# Substitutions in a nanobody against a Mesorhizobium RNA-binding protein

The target is an RNA-binding protein from Mesorhizobium.

Target sequence: MPFSRYNGVFEPADLELLQRVFNQLCYERRLAQKDREQREDLATQIIREFNSGTTDEADLLQAFSRRHRRA

Starting nanobody (VHH), numbered sequentially: QVQLVESGGGVVQPGRSLRLSCAASGFTVSSALMGWYRQAPGKQRELVARIFKSGGSTNYADSVKGRFTISRDNSKNTMYLQMNSLKPEDTAVYYCAARVKLEGEPYSMHWGQGTQVTVSS

Modelled complex:
């Protein structure tokens, strides 16, 4: 659970949103619990995007769905 | 080492203004999501305003919208809270806070020591 360590660092509602975005992206990208490095990297990227001002769940999902598009 | 130091608090009459400052060191204010929080006696700490790193977009609590303005001055590495039309219910200790990621570390929340704002007749 990459976001559990951030209790007290983010507002509770923001953590719930970040967790939902993270879970959906892991599902779409087929990242299992054992893919620890990719999951941690994704969590860091989601947080970086949120901190830059993208705070809407749909916008966060869209920002990372385009980046995951097939080349 | 991350350090945040608030200043600018005081005792003022209702309807007056104050400007709080938060001098930062150990990181660049434009590189972090920063905010002002307040805690009145017997109440939980609440978010008042926050400013995002890229583009400087902002969020405000409903109770302060239209009266308070958060900003930063990168040349002074300082965040501000302009508080206009102050009301007795704005009385609280005001804290600045930053979500900082240092190289090789996870995000962490850093807090100032707080500055008292008292609004009374």
């Amino acid at each position: 659970m990459p976001f559990s360590r951030y209790n007290g660092v983010f507002e509770p509602a923001d953590l719930e949103l970040l967790q939902r975005v993270f879970n959906q992206l892991c599902y779409e990208r087929r990242l299992a619990q054992k893919d620890r490095e990719q999951r941690e990297d994704l969590a860091t990227q989601i947080i970086r995007e949120f901190n830059s001002g993208t705070t809407d769940e749909a916008d966060l999902l869209q920002a990372f769905s385009r980046r995951h598009r097939r080349a | 080492q991350v350090q945040l130091v608030e200043s600018g608090g005081g005792v003022v009459q209702p309807g007056r203004s104050l400007r709080l400052s938060c001098a930062a060191s150990g990181f660049t204010v434009s590189s972090a999501l920063m905010g002002w929080y307040r805690q009145a006696p017997g109440k939980q700490r609440e978010l008042v305003a926050r400013i995002f790193k890229s583009g400087g977009s902002t969020n405000y609590a409903d109770s302060v919208k239209g009266r308070f303005t958060i900003s930063r001055d990168n040349s002074k590495n300082t965040m501000y809270l302009q508080m206009n039309s102050l009301k007795p219910e704005d009385t609280a200790v005001y804290y600045c806070a930053a979500r900082v990621k240092l190289e090789g570390e996870p995000y962490s929340m850093h807090w100032g020591q707080g500055t008292q704002v008292t609004v009374s007749s």

All structures and outcomes below reflect a model's prediction of the interface, and none is a laboratory measurement.

## S54Y + P106F

The starting design has no reliable pose, so binder S54 (CDR2) and P106 (CDR3) have no assignable contacts. With both made aromatic, the variant ranks far better and becomes the incumbent. F106 lies against target R5 and Y6, while Y54 only grazes target S52. This suggests that the phenyl ring contributes more, although the substitutions are not separated.

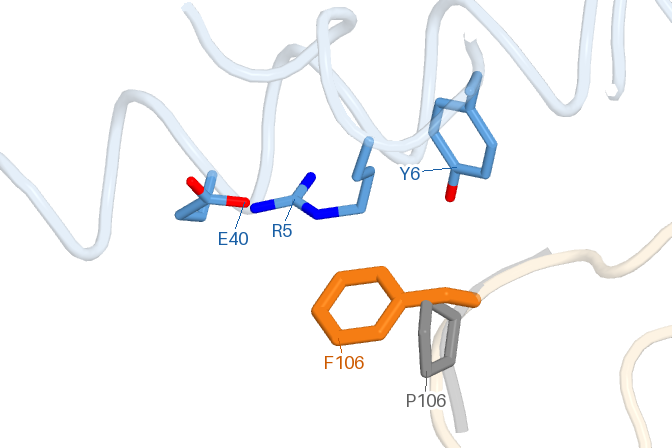
P106F near target R5, Y6 and E40, with the old side chain gray, the new one orange and target residues blue. Here and below, any dashes link polar atoms that lie close in one sampled model; the text goes by what most predictions agree on, which may be fewer bonds.

## F52P + S57R

In CDR2, F52 rests on target F50, N51, G53 and T55, and S57 brushes target G53. The pair is predicted to be strongly deleterious, leaving no dependable pose. Proline removes a broad packing surface and restricts the backbone, a plausible cause, though arginine may also contribute.

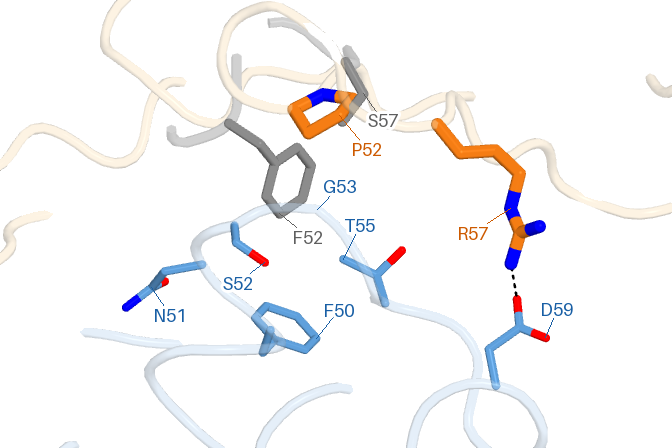
F52P + S57R beside target F50, N51, G53 and T55.

## R50N + S57Y

Binder R50 (CDR2) forms a salt bridge with target D14, whereas S57 is marginal to the interface. This variant ranks far worse and cannot be placed with confidence. Short, neutral asparagine cannot make the salt bridge, and the bulkier tyrosine may add to the cost.

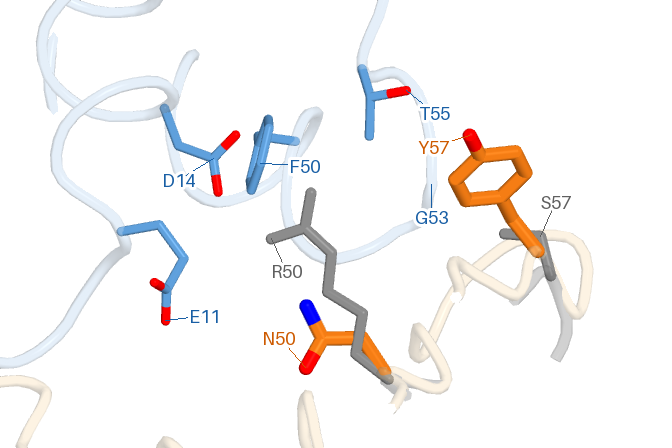
R50N + S57Y laid onto the incumbent's pose, near target D14 and G53.

## F52W + Y107L

Tryptophan enlarges the ring at binder position 52. Leucine replaces Y107 (CDR3), which contacts target Y6, F10 and I47 and hydrogen-bonds to target N51. Together they are predicted to destabilize the complex greatly. No reliable pose remains to show which aromatic site suffers more.

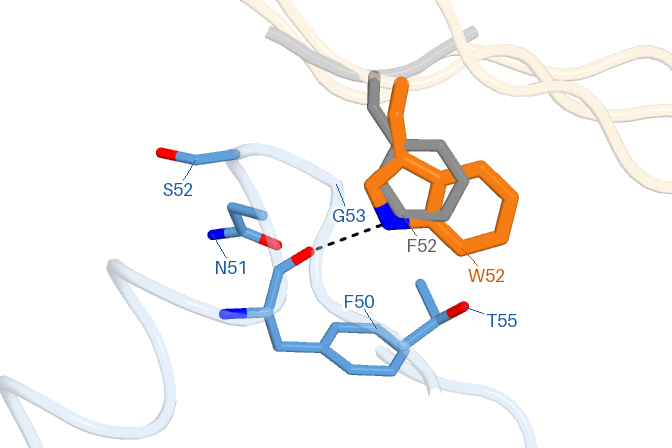
F52W with target F50 through G53 and T55.

## K53T + Y54K

In CDR2, K53 leans on target N51 and shares a backbone hydrogen bond with it, while Y54 scarcely reaches target S52. The variant ranks better, and both substitutions are carried forward.

T53 keeps the backbone bond and adds a side-chain bond to the backbone of target N51. K54 packs against target S52 and pairs with it backbone to backbone. Elsewhere, binder F52 trades target F50 for S52, and binder K101 meets target T44. Binder L33 loses target F10, and binder R99 its salt bridge with target E11. Closer hydrogen bonding along the end of the target helix probably outweighs these losses.

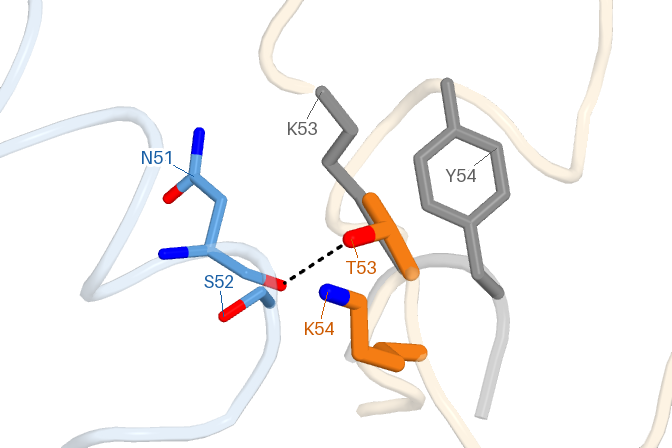
K53T + Y54K alongside target N51 and S52.

## F52W

Binder F52 now covers target N51, S52, G53 and T55. Alone, its substitution by tryptophan ranks far worse. W52 keeps those partners and adds a hydrogen bond to the backbone of target F50, so the contacts do not explain the drop. The larger ring may simply fit less well.

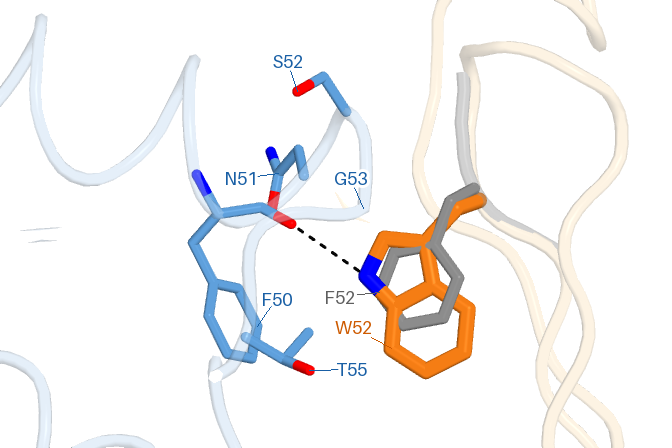
F52W among target F50, N51, S52, G53 and T55.

## R99F + F106P

In CDR3, R99 contacts target V9 and F10 and hydrogen-bonds to the V9 backbone, while F106 sits on target R5 and Y6. The combination is predicted to be neutral, and the incumbent stays. F99 spreads over target Y6, V9, F10 and I47, but P106 only skims R5 and Y6. Binder F52 regains target F50, and binder Y107 adds a backbone hydrogen bond to target Y6. These gains may offset the packing lost at position 106.

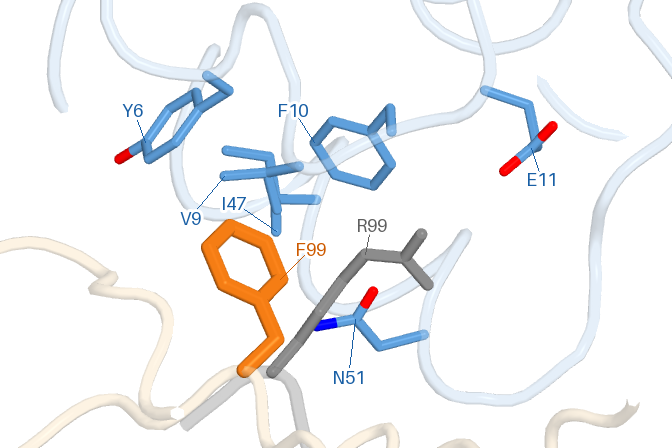
R99F facing target Y6, V9, F10 and I47.

## L33Q + F52Q

Glutamine replaces both L33 (CDR1), which touches target F50 and N51, and binder F52 on the adjoining surface. The result ranks far worse, with no trustworthy pose. Flexible polar amides are probably poor stand-ins for nonpolar packing here.

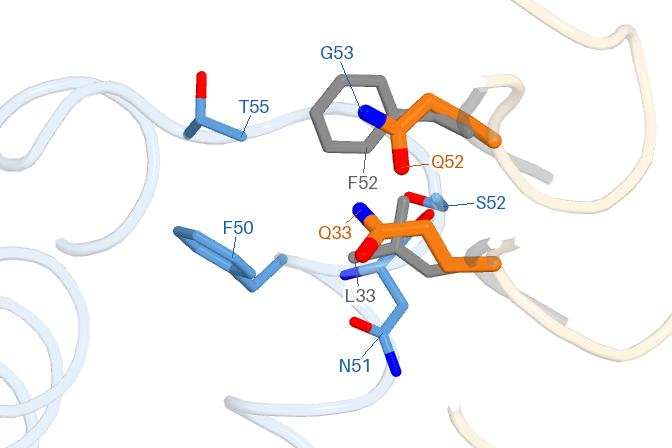
L33Q + F52Q around target F50, N51 and G53.

## Y107F + S108D

Binder Y107 lies against target Y6 and I47, and its CDR3 neighbor S108 grazes target V9. The substitutions are predicted to be deleterious. F107 retains its partners and also reaches target R48, while D108 stays peripheral. Binder K101 now sits near target R48, so repulsion between positive charges may be involved.

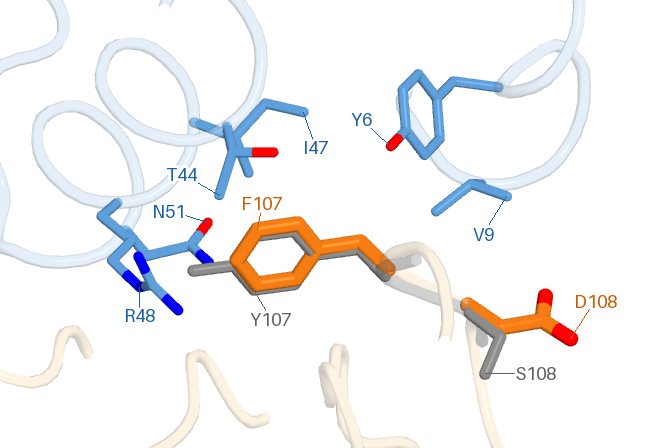
Y107F + S108D with target Y6, V9, I47 and R48.

## R50K + F106R

Binder R50 pairs with target D14, and F106 covers target R5 and Y6. This variant ranks worse. Although still positive, K50 holds no consistent contact, suggesting that arginine's reach matters. R106 keeps the packing and forms a salt bridge with target E40, but brings its charge close to target R5.

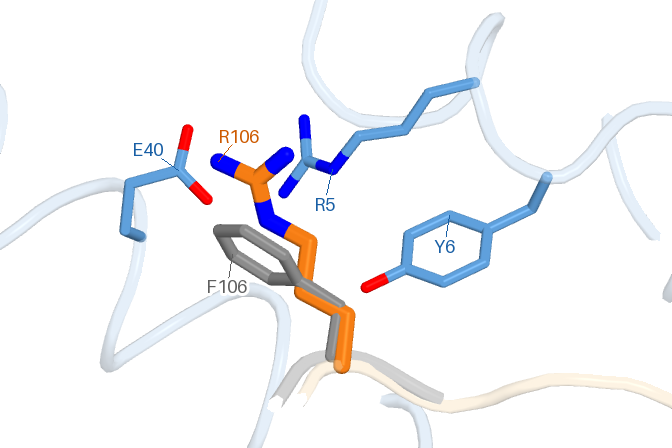
F106R near target R5, Y6 and E40.

## T53Y + K54H

Binder T53 and K54 hydrogen-bond to the backbone of target N51 and S52. Placing rings at both positions is predicted to destabilize the complex substantially. Y53 still bonds to N51, but H54 has no lasting contact, and binder K101 leaves target T44. Binder F52, R99 and Y107 recover target F50, E11 and F10, respectively, which apparently cannot compensate for the reduced backbone pairing.

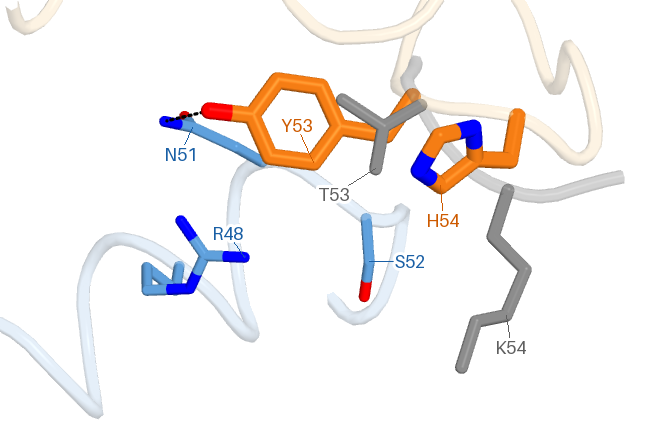
T53Y + K54H beside target R48, N51 and S52.

## R50L + T53V

These CDR2 substitutions remove the charge that meets target D14 and the hydroxyl that meets the backbone of target N51. The variant ranks far worse. It adopts a different pose, with L50 faintly touching target R20 and E57, and V53 target Y27. One or both polar groups likely help to set the incumbent's orientation.

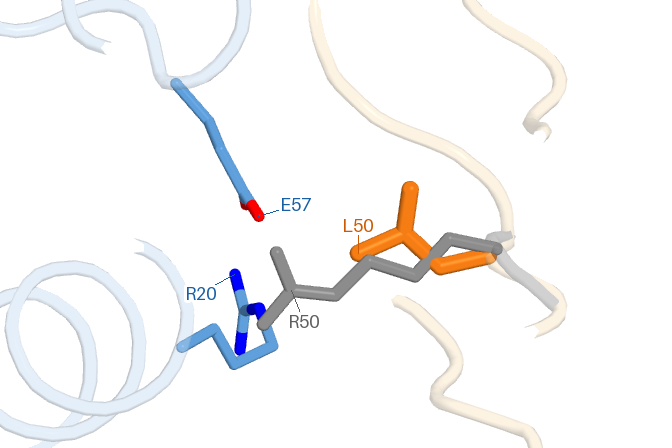
R50L near target R20 and E57, with the old binder laid onto the new pose.

## L33I + Y107P

Binder L33 contacts target F50 and N51, and Y107 contacts target Y6 and I47. The predicted effect is strongly deleterious. I33 keeps only N51, and P107 hardly reaches target Y6 and V9. Despite new packing of binder Y37 on target E11, the K54 backbone bond and the K101 contact disappear. Trading a ring for proline may unsettle the interface beyond CDR3.

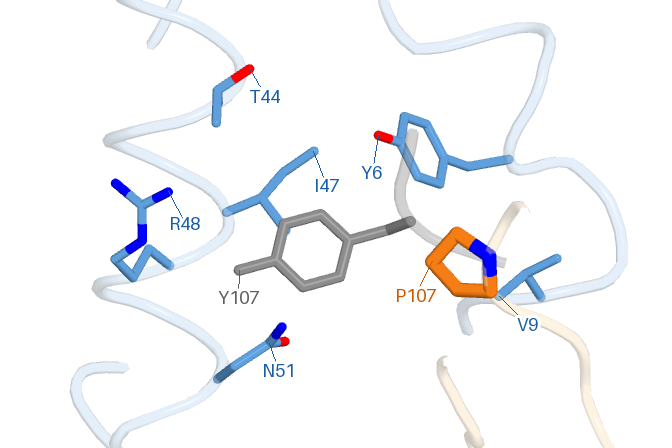
Y107P opposite target Y6, V9 and I47.

## F52R + R99F

Binder F52, on target N51 through G53 and T55, swaps residue types with R99, on target V9 and F10. The swap ranks far worse. F99 packs broadly, and R52 bonds to the backbone of target F50 but gives up G53 and T55. The binder's R50 salt bridge and K54 backbone bond also vanish. Since R99F was tolerated alongside F106P, F52R is the likelier cause.

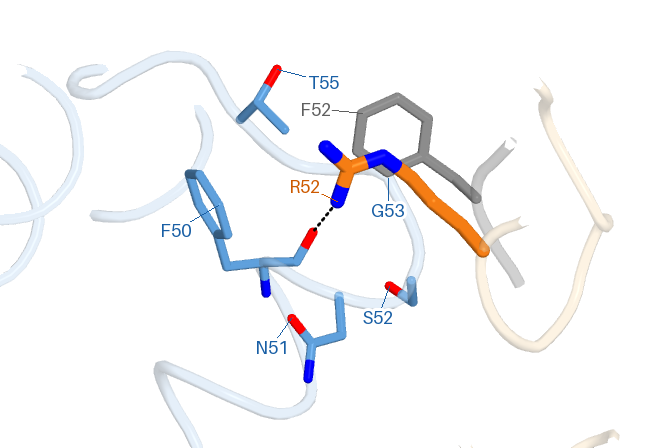
F52R against target F50, N51, S52, G53 and T55.

## R50Y + F52S

This variant alters both the CDR2 arginine that pairs with target D14 and the ring lying over target N51 and G53. It is predicted to be highly deleterious, and no convincing pose emerges. Tyrosine lacks the charge and serine the surface, so both anchors are probably lost.

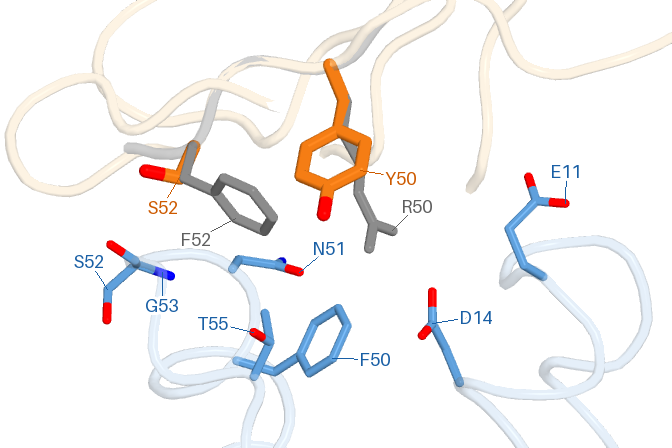
R50Y + F52S laid onto the incumbent's pose, near target D14, N51 and G53.

## F52T + F106H

Smaller, more polar residues replace binder F52, on target N51 through G53 and T55, and F106, on target R5 and Y6. The variant ranks far worse than the incumbent. T52 bonds to the backbone of target S52 but loses N51 and T55, and H106 keeps only target R5. A hydrogen bond seems a poor exchange for the aromatic packing.

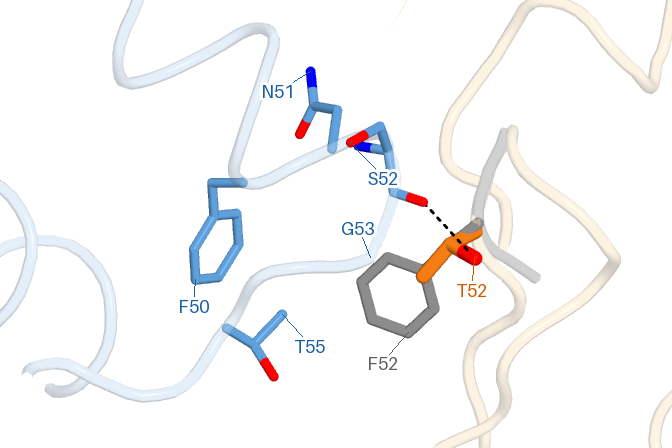
F52T next to target N51, S52, G53 and T55.

## R99V

Binder R99 (CDR3) lies along target V9 and F10 and hydrogen-bonds to the V9 backbone. Valine is predicted to stabilize the complex, and the variant becomes the incumbent. V99 touches only target V9, so its contacts alone do not explain the gain. A compact nonpolar residue may avoid the cost of confining and desolvating an arginine that no longer pairs with target E11.

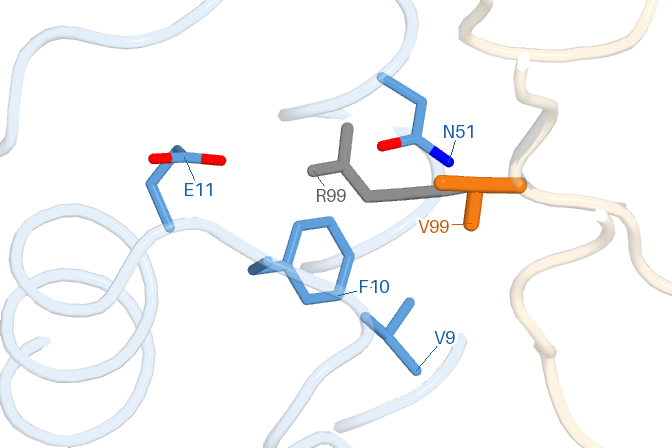
R99V near target V9, F10 and E11.

## The best design and what the predictions favor

The best design carries K53T + S54K + R99V + P106F relative to the start. It ranks far better than that design and has a confidently predicted interface.

Final sequence: QVQLVESGGGVVQPGRSLRLSCAASGFTVSSALMGWYRQAPGKQRELVARIFTKGGSTNYADSVKGRFTISRDNSKNTMYLQMNSLKPEDTAVYYCAAVVKLEGEFYSMHWGQGTQVTVSS

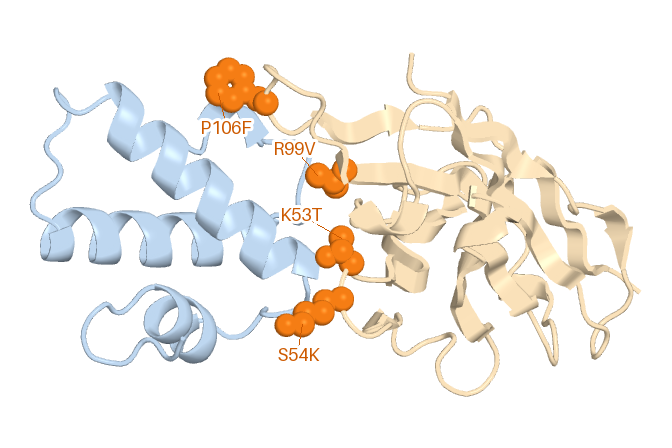
The final complex, with the target pale blue, the binder pale orange and side chains that differ from the start as orange spheres.

In CDR2, the predictions favor arginine at 50 to reach target D14, and phenylalanine at 52 to cover target F50 through G53 and T55. Threonine at 53 and lysine at 54, tested as a pair, secure the backbone of target N51 and S52.

In CDR3, they favor a compact nonpolar valine at 99 against target V9, phenylalanine at 106 against target R5, and tyrosine at 107 against target Y6 and I47. Binder L33, L47, K101 and M109 complete the interface on target N51, E11, T44 and V9, respectively.

The predictions argue against replacing binder R50, F52 or Y107, even conservatively, although only F52W is tested in isolation. They also disfavor variants that loosen the CDR2 backbone pairing or bring positive charge close to target R5 or R48.